The surface we followed was a helical patch on an OmpH family outer membrane protein from Phaeodactylibacter sp. Leucines, an isoleucine, a valine, an alanine and a glycine made part of it nonpolar, while amides and charged side chains made up much of the rest. A nanobody of 112 residues covered this patch.

Here is the target: MKKGLLILFLGGLFLPWNCKQDNRQPPGREEVFAIRDSLRNELLLRIGRAQQEINRQAEAMKNRAFDADQATARRLNQKARTVETAYEKLERQAQILVADSLMGDWSILEQETELLINEVSRELKTPF

And here is the nanobody we started from: EVQLVESGGGLVQAGGSLRLSCVASGITFGLGLMAWYRQPPGNERDWVATIYYDVTDYADSVKGRFTVSRDNAKNTLYLQMNSLEPEDTATYYCWDFRNKIWGQGTLVTVSS

Computed backbone of the complex, before any changes:
Amino acid sequence: MKKGLLILFLGGLFLPWNCKQDNRQPPGREEVFAIRDSLRNELLLRIGRAQQEINRQAEAMKNRAFDADQATARRLNQKARTVETAYEKLERQAQILVADSLMGDWSILEQETELLINEVSRELKTPF
Amino acid sequence: EVQLVESGGGLVQAGGSLRLSCVASGITFGLGLMAWYRQPPGNERDWVATIYYDVTDYADSVKGRFTVSRDNAKNTLYLQMNSLEPEDTATYYCWDFRNKIWGQGTLVTVSS
């Protein structure tokens, strides 16, 4: 019991004196922009993949609706329109990521973009 | 009305290079999410590459040999094809995901 508590305190000591990575100069403007550009490109890739999946699923729903009874066809076509609206939401977000704001807070933009992508993914997984 | 017109296809020897163009007309600013597909003779259309702004993705069979790019001022999509193989013989199409349209295609024939 008491020896375990000493080990925990010694574990804390390993970090302060062994860590020299904090001695690096802070990143310059060029390094910060490179990190931001990498994050933007990752989000754009995910947006594009979500848009491709929207198109695939919307077409599948419309094809099924063609052969379905009237009530099922209406439900499928309504779901297809819902997911197609998500396509335009994603496009607007991509335009913000590209056009905005070397001056903006990219952590907020990243969080908003991830929330939108996750919301669209959940909508695509909802049964029709 | 949005239209896509591919060009730059032709006959090329294996190991050669070719650059395809896809000119979009009737669009506003920006091409959005675009792709290249190809249809080998007697086969179905296969995905080749996708571009969204500066972000690209490639089918494994063309990775490292093909490069997709865009010129927004000209509303033009490009496919640079290097180290061509006979298996690359196909009609190449561009695709606009937003407007859900194909171009007419351009034939690429790679001879041994």

Structures and outcomes alike were computed rather than measured, so each change in binding reflected a model's assessment of the predicted interface. Residues are numbered sequentially along each chain, without an antibody numbering scheme.

At the start, the binder's CDR2 loop laid Y52, Y53 and V55 around target L44, and L33 in CDR1 touched target G48 and Q52. From CDR3, F97 met target Q52 and N55, while binder R98 and K100 paired with target glutamates. Each variant was built on and compared with the best design so far, which I'll call the reference.

## Variant 1: D54Y

We began with D54Y in CDR2, and predicted binding moved upward. Neither the aspartate nor the tyrosine held a steady contact with the target, so this position offered no direct explanation. Elsewhere, binder L33 reached target Q51, and binder W47 and T50 engaged target Q52, while CDR3 gave up a hydrogen bond to target N55 and packing against Y87. This variant became the reference.

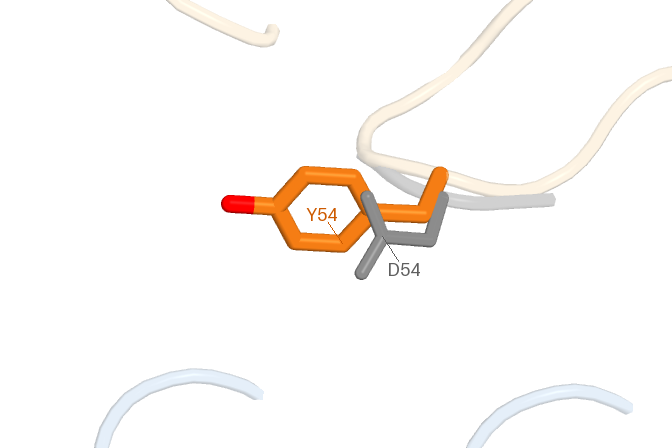
D54Y, with the old side chain gray and the new one orange; target residues, blue in close-ups, are too distant to appear here. Dashes in these pictures mark polar contacts in a single prediction; the text goes by what most predictions agree on, which may be fewer bonds.

## Variant 2: L31S/T50L/F97N

Compared with the reference, the binder carrying L31S/T50L/F97N showed a gain in predicted affinity. In CDR3, F97 had rested against target Q52, N55 and Y87. The asparagine stayed against Q52 and hydrogen-bonded to N55 and the backbone of target Q51, plausibly a better match for this amide-rich stretch.

Binder position 50 traded a hydrogen bond to target Q52 for glancing contacts, and position 31 in CDR1 had no lasting contact either way. Binder Y54 also gained a hydrogen bond to target N41. This comparison alone could not divide the credit, and all three replacements were carried forward.

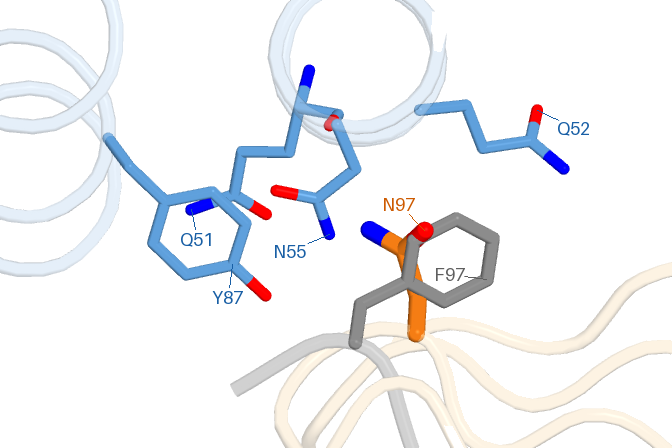
F97N beside target Q51, Q52, N55 and Y87.

## Variant 3: Y53I/Y54W/K100Y

Y53I/Y54W/K100Y made the nanobody, by prediction, a far looser binder than the reference. Binder Y53 had hydrogen-bonded to target E91 and lain against A94 and V98; isoleucine offered only packing, on target L44 and V98. Binder W54 kept the tyrosine's neighbours but lost its hydrogen bond to target R40. In CDR3, Y100 lay against target N55 and E59, without the lysine's salt bridge to E84. The lost polar bonds may have mattered, but no single replacement could be blamed, and the reference stood.

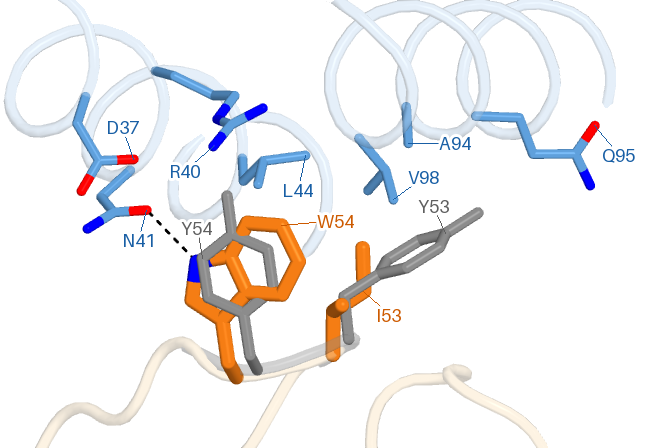
Y53I and Y54W among target residues including R40, N41, L44, A94 and V98.

## Variant 4: L50Q/Y52Q/V55F

With L50Q/Y52Q/V55F in place, modelled binding was far weaker than for the reference. Binder L50 had only grazed the target, but Y52 had covered target L44, I47, G48 and A94, and binder V55 had sat against target N41, L44 and L45. The variant could not be placed reliably, so its contacts were unknown. Losing one ring and crowding in another were both possible causes.

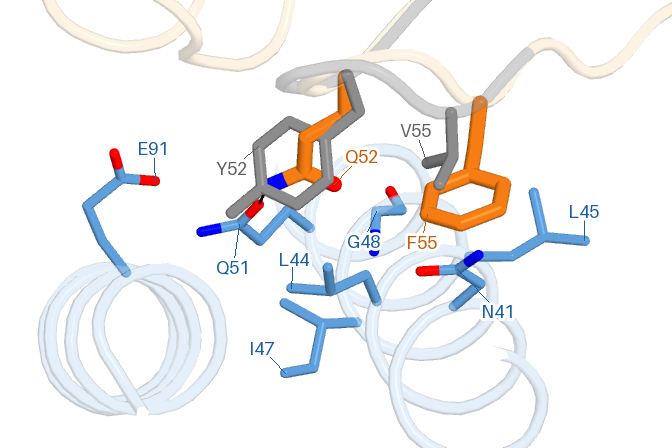
Y52Q and V55F with target N41, L44, L45, I47, G48, Q51 and E91.

## Variant 5: N97F

N97F, which restored the starting residue in CDR3, rendered the binder less potent in predicted binding. Phenylalanine still touched target Q52 and N55, but the hydrogen bonds to N55 and the Q51 backbone disappeared. Binder L33 and W47 regained some packing, apparently too little to compensate. Because this reversal stood alone, it suggested that the asparagine had contributed to the gain in variant 2. N97 stayed.

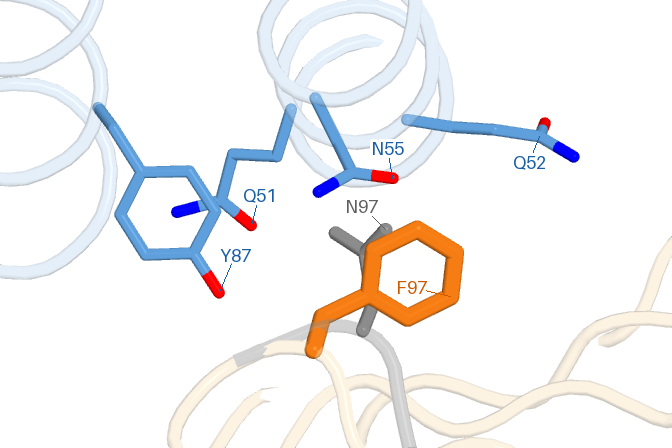
N97F beside target Q51, Q52, N55 and Y87.

## Variant 6: V55E

The V55E variant was dropped, being predicted to bind far worse. The CDR2 valine had nestled against target N41, L44 and L45, and with glutamate there the model found no dependable arrangement. A carboxylate pressed against leucines would shed water without gaining a countercharge, which may have been part of the cost.

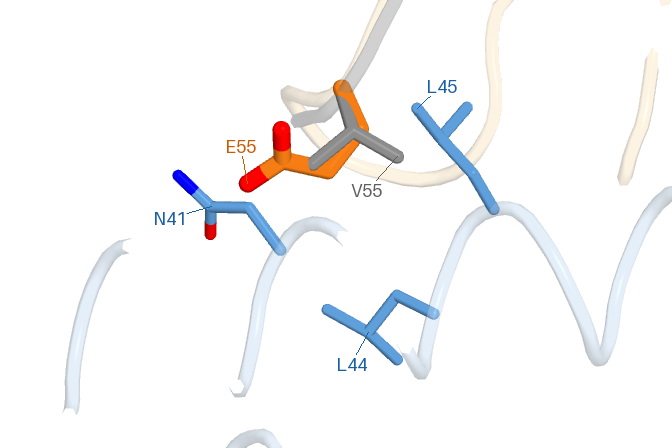
V55E laid onto the reference pose, with target N41, L44 and L45.

## Variant 7: Y52N

For Y52N, the direction of predicted binding was steeply downward. The binder's tyrosine had done two jobs, covering target L44, I47, G48 and A94 and hydrogen-bonding to target Q51 and E91. Asparagine was left with just a hydrogen bond to the L44 backbone. Glycine leaves a hollow on a helix where a ring can lie, and a short amide probably could not fill it.

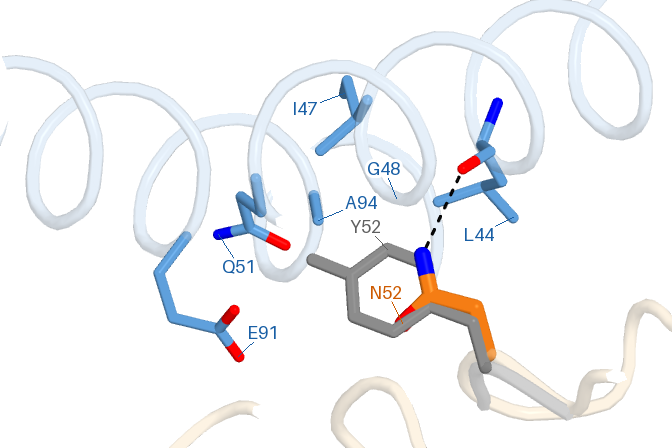
Y52N with target L44, I47, G48, Q51, E91 and A94.

## Variant 8: K100Y

Against the reference, the binder carrying K100Y showed a gain in computed affinity. The CDR3 lysine had touched target N55 and formed a salt bridge with E84, but it also sat near the positive charge of target K62. Tyrosine spread along target N55, R56 and E59. Broader packing and relief from repulsion may have outweighed losing both the salt bridge and the hydrogen bond from binder Y52 to target E91.

This became the reference. Recall that K100Y was also in variant 3, whose loss now pointed toward the CDR2 replacements.

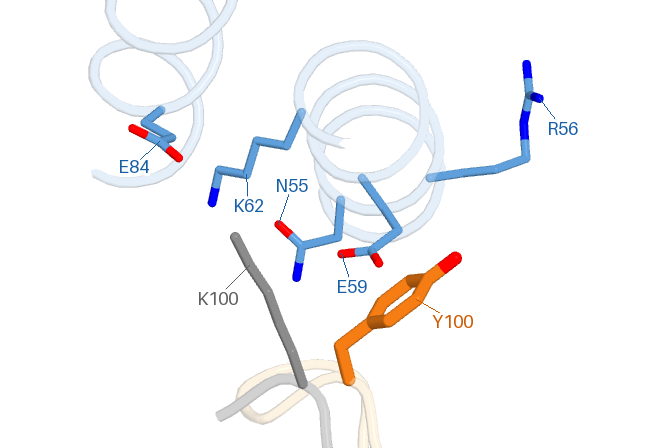
K100Y with target N55, R56, E59, K62 and E84.

## Variant 9: Y53Q

Y53Q was predicted to make the nanobody a much looser binder than the reference. Glutamine kept contact with target V98 but lost the tyrosine's packing on A94 and its hydrogen bond to E91, and the binder shifted on the target. Glutamine can donate hydrogen bonds too, so I read this as a need for the ring's reach and rigidity.

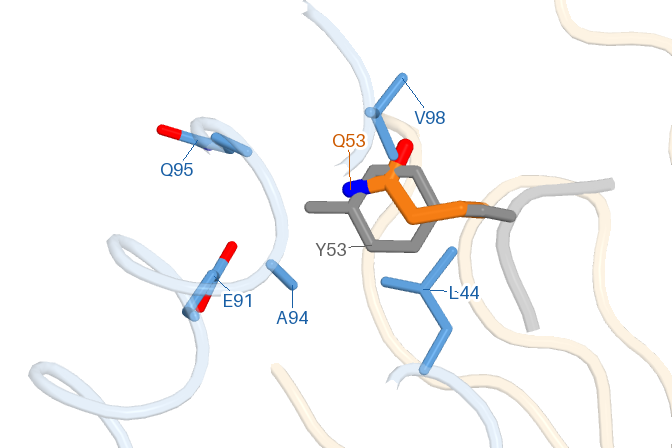
Y53Q with target L44, E91, A94, Q95 and V98.

## Variant 10: Y52W

With Y52W in place, computed binding was far weaker than for the reference. The tyrosine had fitted over target G48 and its nonpolar neighbours while hydrogen-bonding to Q51; tryptophan yielded no trustworthy complex. Being aromatic was evidently not enough, perhaps because the larger ring system had a different shape and lacked the hydroxyl.

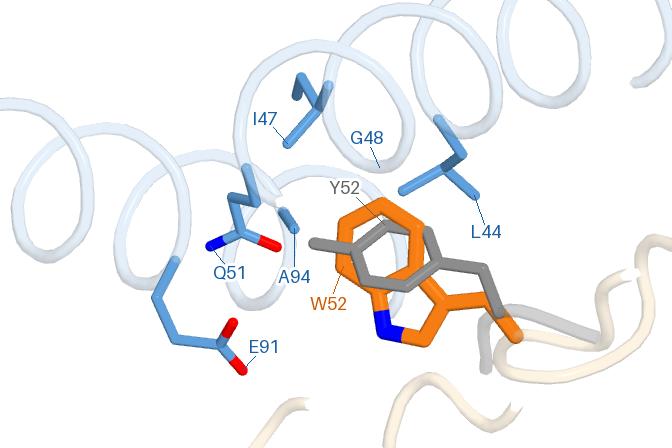
Y52W with target L44, I47, G48, Q51, E91 and A94.

## Variant 11: V55T

V55T rendered the binder far less potent in modelled binding. Threonine has nearly the shape of valine, with a hydroxyl replacing one methyl, yet the binder's placement became uncertain. Since size hardly changed, the likeliest reading was that the spot against target L44 and L45 favored a nonpolar side chain.

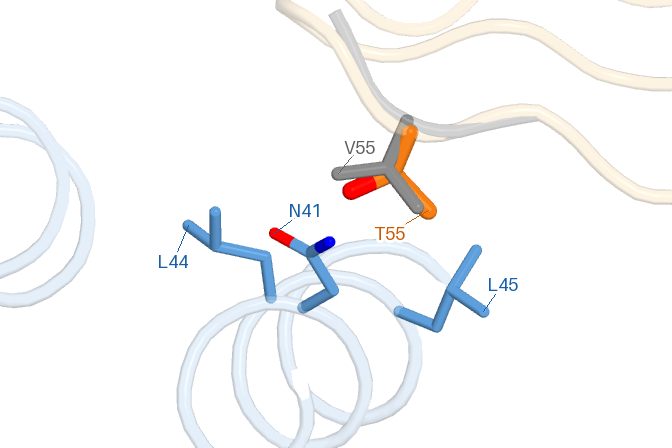
V55T laid onto the reference pose, with target N41, L44 and L45.

## Variant 12: D57N

The D57N variant was set aside, with far worse predicted binding. This CDR2 aspartate had leaned on target L45 and formed a salt bridge with target R49. Asparagine kept the L45 contact, but the salt bridge vanished and the binder changed position. The two side chains are almost the same size, so the charge pair probably helped hold the loop in place.

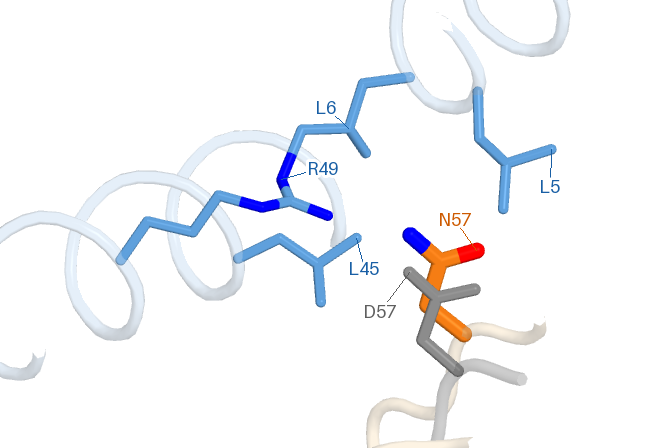
D57N with target L5, L6, L45 and R49.

## Variant 13: Y52S

For Y52S, expected binding moved sharply downward. No convincing binding position emerged, leaving no new contacts to inspect. Serine retained a hydroxyl, but was presumably too short to reach target Q51 or to cover L44, I47, G48 and A94 as the tyrosine had.

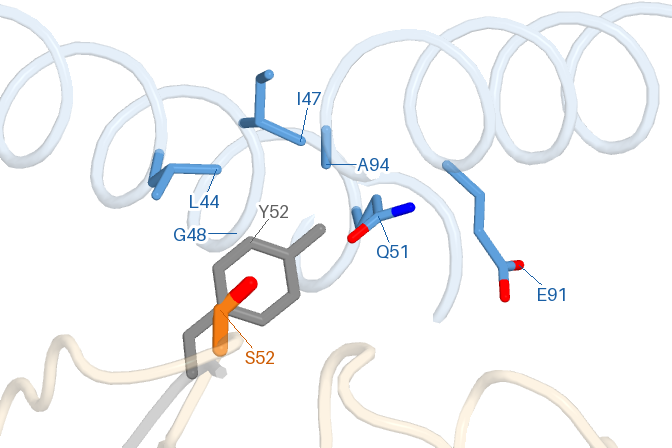
Y52S with target L44, I47, G48, Q51, E91 and A94.

## Variant 14: Y53K/N97F/R98P

Compared with the reference, the binder carrying Y53K/N97F/R98P showed a large loss of predicted affinity. The replacements removed the tyrosine that bonded to target E91 and the asparagine that bonded to target Q51 and N55. Binder R98 had only brushed target N55 and Y87, though proline could have altered the CDR3 backbone. N97F had already cost something alone, but the complex was too uncertain to show what the others added.

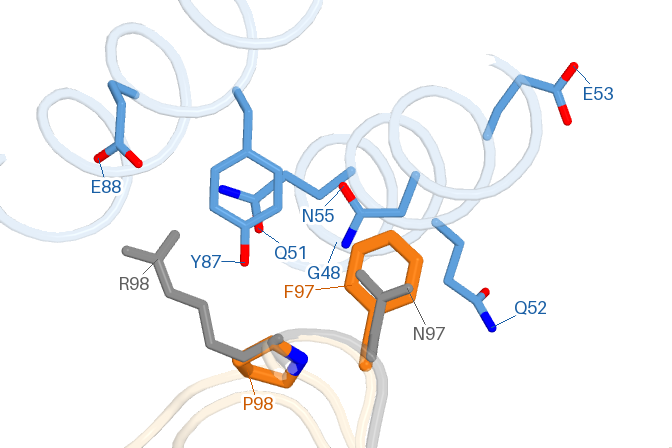
N97F and R98P laid onto the reference pose, near target residues including Q51, Q52, N55 and Y87.

## Variant 15: S31D/N97F/Y100K

S31D/N97F/Y100K made the nanobody, in the model, a far looser binder than the reference. It returned CDR3 to its starting sequence, removing the amide at target Q51 and N55 and the ring along target N55, R56 and E59. It also put a charge at binder position 31, which had made no stable contact. The model could not settle on a complex, and the aspartate's share of the loss remained unknown.

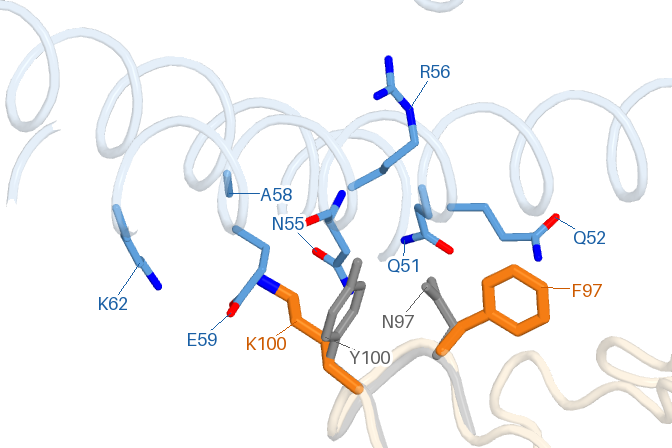
N97F and Y100K laid onto the reference pose, near target residues including Q51, N55, R56, E59 and K62.

## Variant 16: V55Y

With V55Y in place, predicted binding was far weaker than for the reference. The valine's fit against target N41, L44 and L45 gave way to an unreliable placement. Tyrosine is much bulkier and carries a polar group, and either feature could have disturbed a site suited to a compact hydrocarbon.

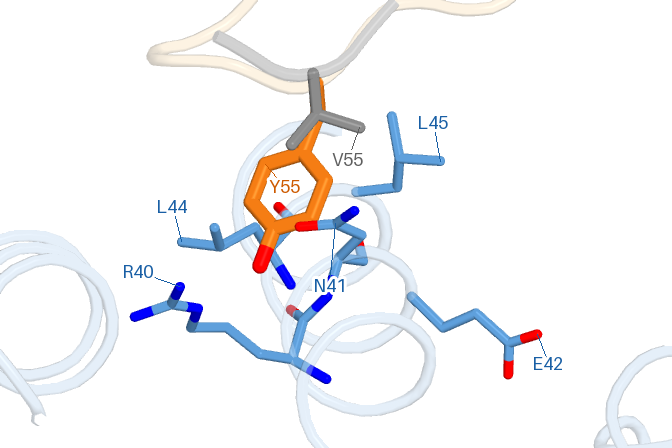
V55Y laid onto the reference pose, with target R40, N41, E42, L44 and L45.

## What the predictions favored

The best design was variant 8, which carried L31S/T50L/D54Y/F97N/K100Y and was predicted to bind far better than the start, with a confidently modelled interface.

Here is its sequence: EVQLVESGGGLVQAGGSLRLSCVASGITFGSGLMAWYRQPPGNERDWVALIYYYVTDYADSVKGRFTVSRDNAKNTLYLQMNSLEPEDTATYYCWDNRNYIWGQGTLVTVSS

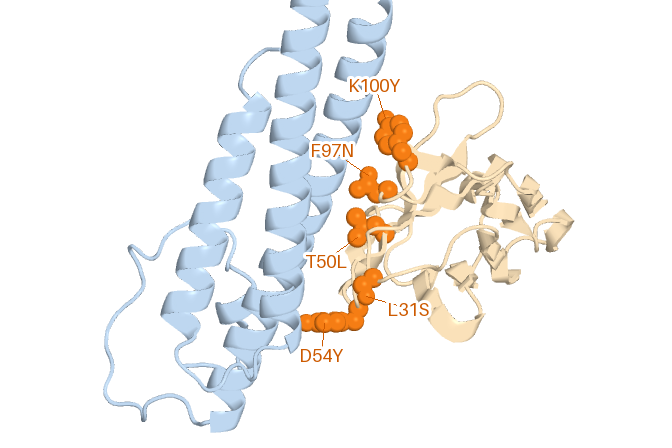
The whole final complex, with the target pale blue, the binder pale orange and the side chains that differ from the start as orange spheres.

So what did this target want? Around its nonpolar patch, the predictions favored a closely fitted CDR2. That meant tyrosine at binder position 52, over target G48 and bonded to Q51; tyrosine at 53, reaching target E91; a compact, nonpolar valine at 55, against target L44 and L45; and a negative charge at 57, facing target R49. Tyrosine was preferred to aspartate at binder position 54, and in the final design it bonded to target R40 and N41 and touched L44 and V98.

Along the more polar stretch, beside binder L33 on target G48 and Q52, they favored a hydrogen-bonding asparagine over phenylalanine at binder position 97, and a neutral tyrosine over lysine at 100.

The things to avoid in the binder, by these predictions, were shrinking or enlarging Y52, taking the ring from Y53, adding polarity or bulk at V55, and neutralizing D57. Even replacements that nearly preserved shape, V55T and D57N, carried a large predicted cost.